The target was an EAL domain-containing protein.

Target sequence: MAVNLSPRQFSDAHLIDDIDAILKETGMAPAHLQLEVTESAAMDNPVRSFGMLEALRQRGLHVYIDDFGTGYSNLGQLKRMPIDALKIDRSFVSDVLTDSDDAEIVNAIIRLAHALKLRVVAEGVELADQVAFLRQNGCDEIQGYVVAKPLPPDQVAAFFDWRFNF

Starting minibinder sequence: MKISFEEAIEYIKEIQEDFKKNYGDDSEIKFSLKFDDDGMKFKVRAKEPNSKIWKYELFEVEVK

Nothing here was measured; the structures and binding effects were all computational predictions.

The first step paired D37→E, in a binder loop, with A46→I, on strand 2, and left predicted binding about the same. The longer E37 kept the hydrogen bond to target S40. I46 rested against target F160, which alanine had only grazed, but binder I12 lost contact with target M28, so gains and losses may have cancelled. The starting design remained the baseline.

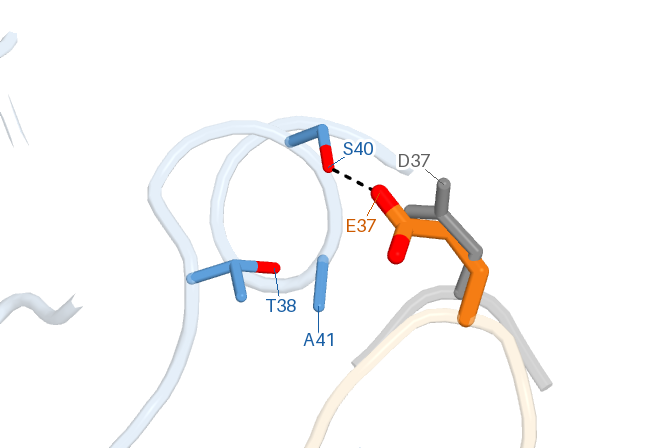
D37→E beside target T38, S40 and A41, with the old side chain gray, the new one orange and target residues blue. Only one of the repeated predictions is pictured each time, with dashes for its possible hydrogen bonds; the discussion ignores those that don't recur across predictions.

Next came E28→Y and K30→E on strand 1, with L58→D in a loop. The calculation strongly disfavored them and found no reliable binding pose. E28 had made no steady contact, but K30 had formed a salt bridge with target E141, and L58 had leaned on target F159 and F160. Reversing the lysine's charge or placing an acid against aromatic rings could each have been costly.

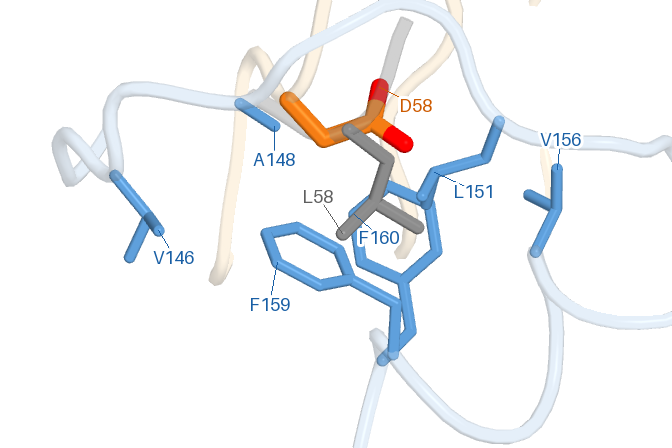
L58→D with target V146, L151, F159 and F160.

Step three combined Y11→L and K21→E on the helix with S32→I on strand 1, and was predicted to improve binding. Position 11 gave up its contact with target P153, while position 21 had none before or after. I32 replaced serine's hydrogen bonds to target Q34 and E36 with packing against the same residues. Isoleucine's preference for strands may have helped, although its effect was not isolated. This design became the baseline.

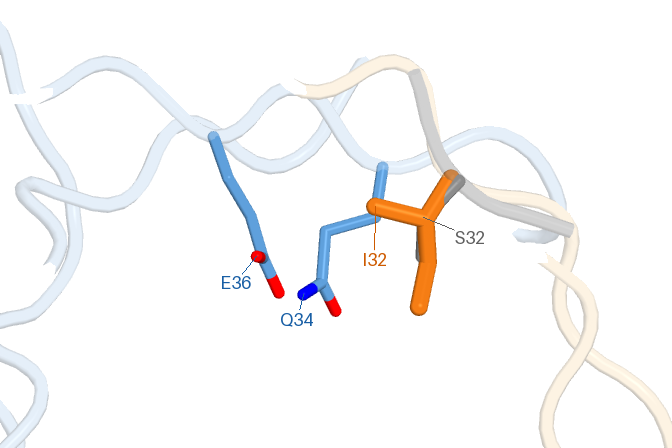
S32→I next to target Q34 and E36.

F5→N on the helix and Y56→W on strand 3 were together predicted to impair binding severely. F5 had nestled against target R8, D18 and I22, and the small, polar asparagine held none of them. Position 56 traded target V146 for V147. Losing the helix's ring seemed the likelier cause, and neither substitution was kept.

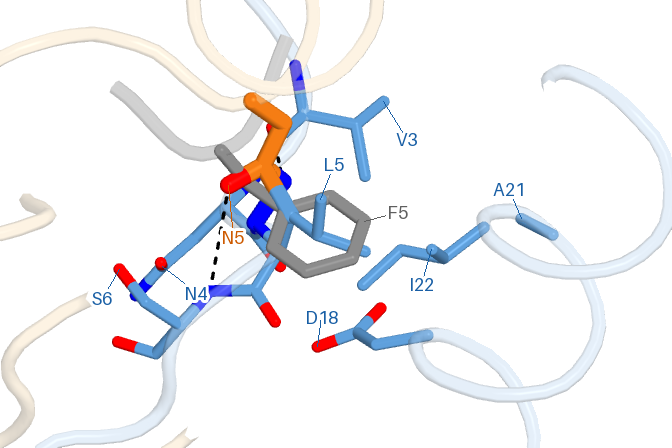
F5→N near target D18, A21 and I22.

The fifth step, F35→M on strand 1 with P49→N in a loop, was strongly disfavored by the calculation. F35 had fitted among target Q9, F10, L15, L35 and V37. Methionine lost target Q9 and V37, along with a backbone hydrogen bond to target T38, suggesting that a flexible chain filled this site less well than a ring. Position 49 made no lasting contact either way.

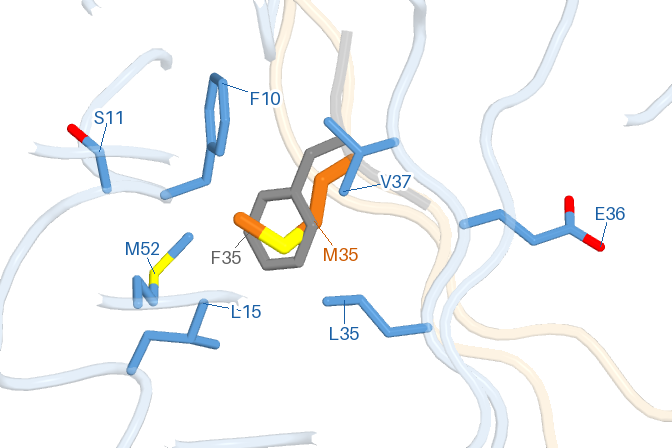
F35→M among target F10, L15, L35 and V37.

With L11→I on the helix and P49→V in the loop, binding was predicted to be greatly impaired, and no dependable pose emerged. Neither original residue had a steady target contact in the baseline, so the contacts did not explain this. Perhaps the binder's own shape suffered, since proline restrains a loop and isoleucine suits helices less than leucine does.

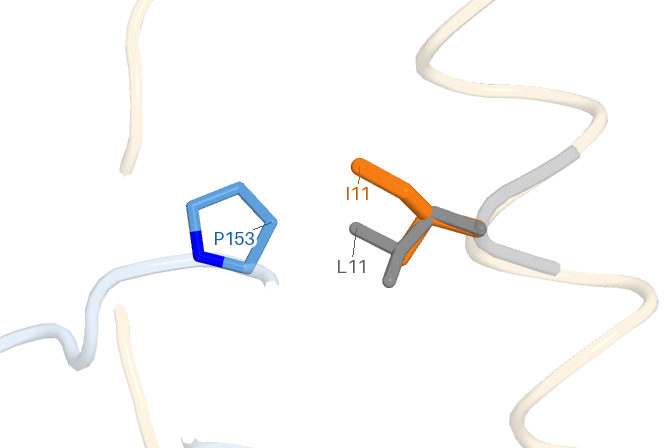
L11→I near target P153, with the variant laid onto the earlier design's pose.

Step seven introduced F5→Y and I9→T on the helix and F31→Y on strand 1. The calculation heavily disfavored the set and could not place the binder with confidence. F5 and I9 had both touched target I22, and F31 had covered target M28. Each substitution brought a hydroxyl toward these nonpolar side chains, where it may have lacked a hydrogen-bonding partner.

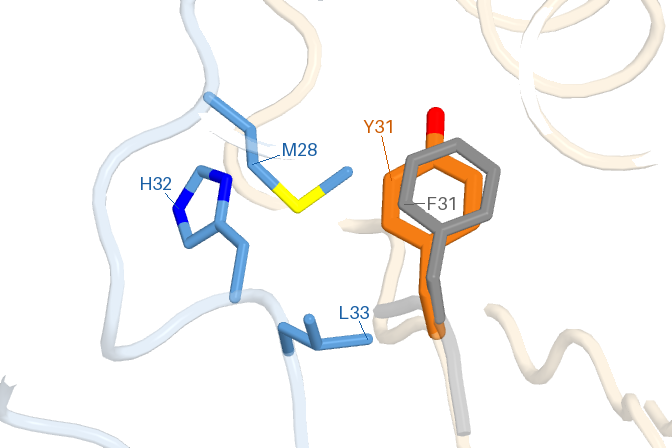
F31→Y beside target M28, H32 and L33.

Y56→N on strand 3 and E57→A in the adjoining loop were favored by the calculation. Tyrosine had touched target V146, whereas asparagine reached both V146 and V147. Position 57 only brushed target V147 in either form. Elsewhere, binder L11 gained target F160 and binder R45 formed a salt bridge with target E36, though other contacts were lost. The benefit may therefore have been indirect. Both substitutions entered the baseline.

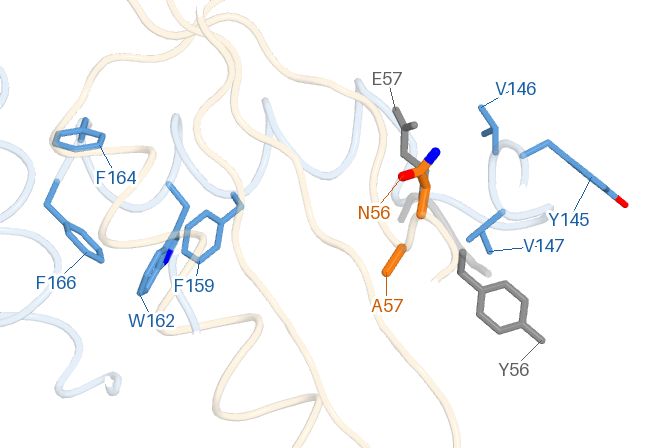
Y56→N and E57→A with target Y145, V146, V147 and F164.

In step nine, F35→H on strand 1 and L58→Y in a loop were predicted to impair binding sharply. Histidine only skimmed target L5, Q9 and L15, the backbone bonds to target E36 and T38 disappeared, and the binder shifted. Position 58 had no steady contact in either design. A smaller, more polar ring apparently could not stand in for phenylalanine.

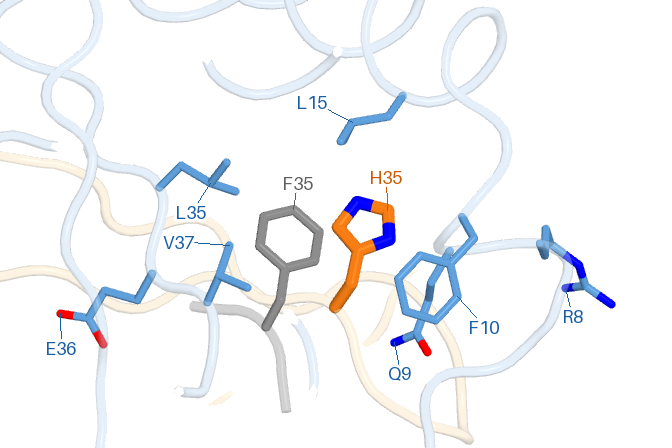
F35→H among target Q9, F10, L15 and V37.

Then K13→F on the helix was paired with F59→Y in a loop, a combination strongly disfavored by the calculation. K13 had lain against target E25 and formed a salt bridge with it, while phenylalanine found no partner. Y59 kept target L151 and added P150, which left the lost charge pair as the more plausible cause.

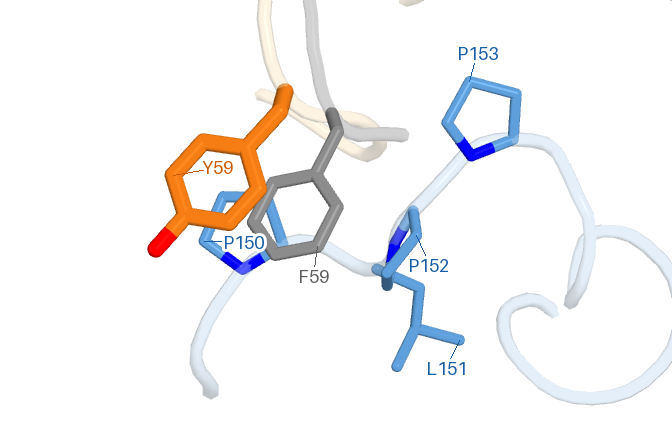
F59→Y alongside target P150, L151, P152 and P153.

For L33→P on strand 1 with L58→Q in the loop, the prediction was severely impaired binding, with no credible pose. L58 had held no target residue, but L33 had touched the target's own L33 and made backbone hydrogen bonds with target Q34 and E36. Proline lacks an amide hydrogen and distorts strands, so it probably broke that pairing.

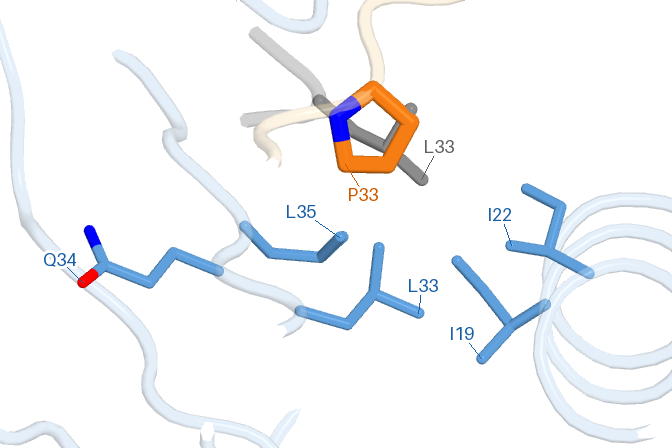
Binder L33→P facing target L33, Q34 and L35.

Step twelve, E7→Y on the helix with D36→I on strand 1, was disfavored by the calculation. Position 7 engaged the target in neither form. I36 settled against target T38, which aspartate had scarcely reached, but binder M40 lost its backbone bond to target R8. The added packing may have come at the expense of neighboring geometry.

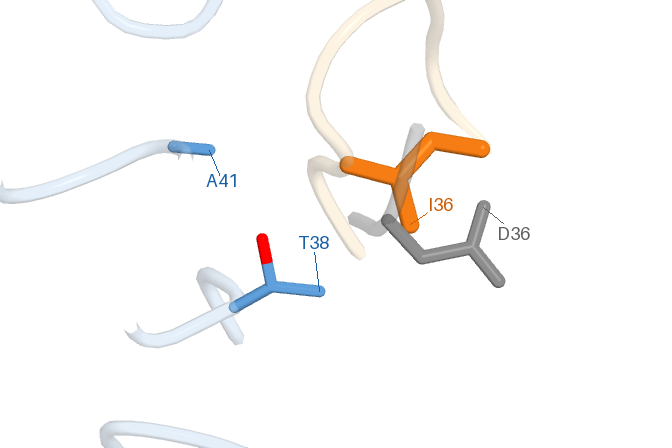
D36→I next to target T38 and A41.

F5→K and E7→L on the helix, together with M40→I on strand 2, were predicted to impair binding greatly. K5 formed a salt bridge with target D18 but lost the ring's contacts with target R8 and I22. I40 touched target Q9, giving up methionine's packing and backbone bond with target R8, and position 7 stayed unengaged. The new charge pair seemingly could not repay those losses.

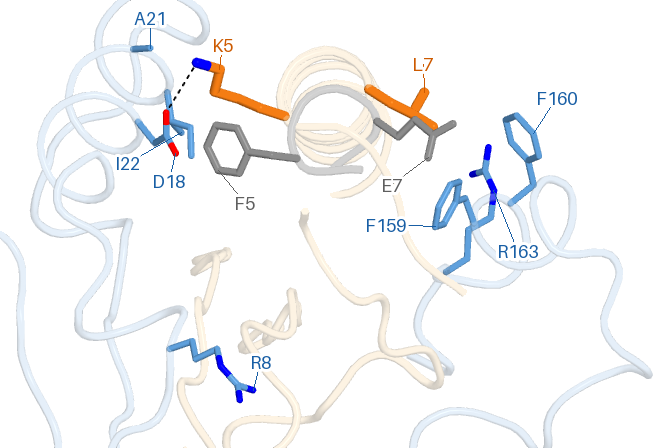
F5→K and E7→L with target R8, D18, I22 and F159.

The following step joined A46→I on strand 2 to K52→E in a loop, and was predicted to improve binding. K52 had placed a positive charge near target R135; glutamate turned that into a salt bridge and also touched target V131. I46 reached target F164, where alanine had made no contact. Since A46→I had been part of the neutral first step, the charge reversal looked the likelier contributor, though the background differed. Both were carried into the baseline.

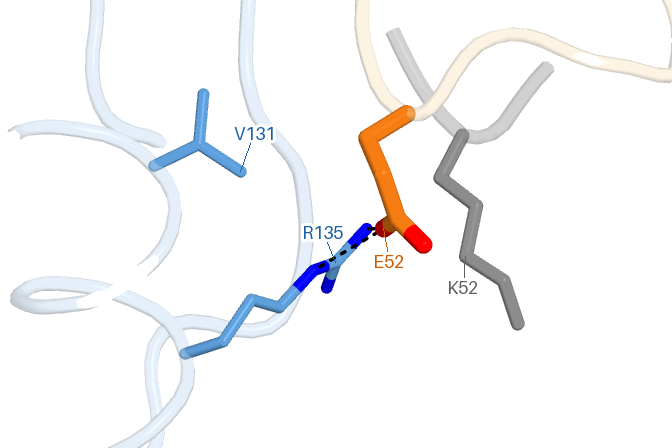
K52→E beside target V131 and R135.

I32→N on strand 1 with F59→Y in the loop was disfavored by the calculation. N32 kept isoleucine's contact with target E36 and added hydrogen bonds to target Q34 and E36. Y59 met target V146, A148 and P150, whereas F59 had by now no steady partner. These gains did not explain the outcome. Binder I9 did lose target I22, however, and asparagine may have supported the strand less well.

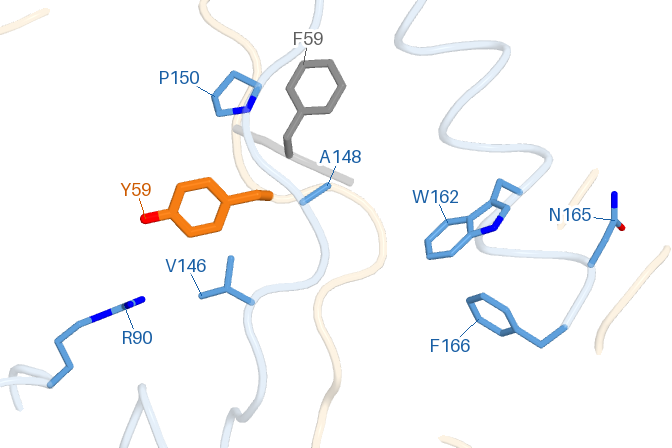
F59→Y near target V146, A148 and P150.

Step sixteen combined E7→I on the helix with L33→W on strand 1, and was predicted to impair binding severely. Position 7 lost only a faint contact with target F159. W33 preserved the backbone pairing but leaned on target I22 instead of target L33. Binder F35 lost target L35, and binder F5 and M40 each lost a contact with target R8, suggesting that the bulky ring displaced its neighbors.

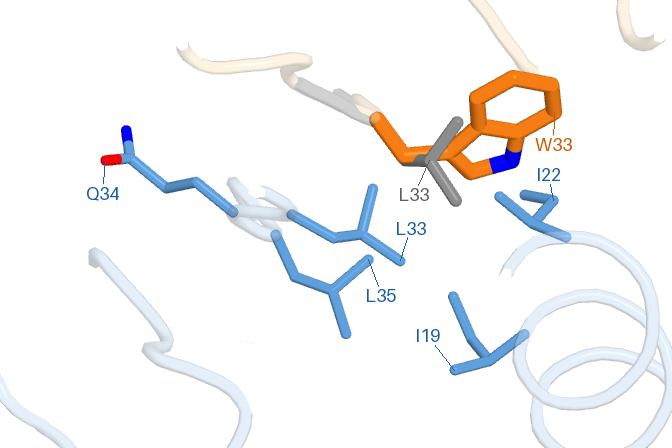
Binder L33→W among target I19, I22, L33 and L35.

The best design overall was the baseline from step fourteen, strongly favored over the start by the calculation and with a confidently predicted interface. It carried Y11→L, K21→E, S32→I, A46→I, K52→E, Y56→N and E57→A.

Final minibinder sequence: MKISFEEAIELIKEIQEDFKENYGDDSEIKFILKFDDDGMKFKVRIKEPNSEIWKNALFEVEVK

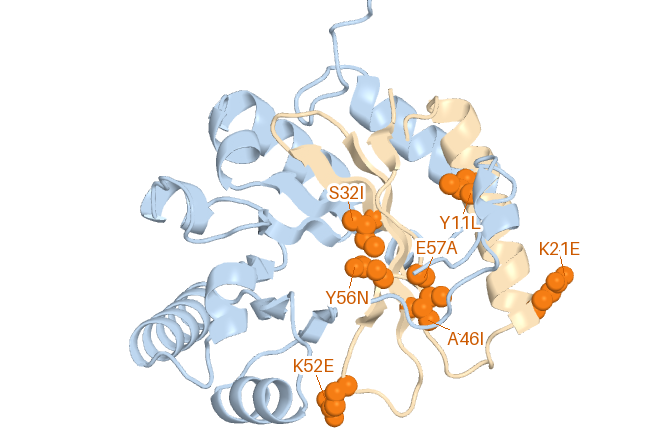
The whole final complex, with the target pale blue, the binder pale orange and side chains that differ from the start as orange spheres.

So what did this target want? The predictions favored a binder that paired backbone to backbone with its strands: binder F31, L33 and F35 along target H32 to T38, and binder W54 with target I142 and G144. On that framework they favored nonpolar side chains of fitting size, with phenylalanine at binder positions 31 and 35, leucine at 33, and isoleucine rather than a small polar residue at 32. From the helix, F5 and I9 covered target I22, while binder M40 held target R8 and binder I46 met target F164.

They also favored complementary charges, with binder K13 near target E25 and binder E52 near target R135. They went against designs with polar replacements at binder positions 5, 9, 31 or 35, methionine at 35, or proline or tryptophan at 33, and extra peripheral contacts did not reliably help. Because substitutions always came in groups, each of these single-position preferences remained an inference.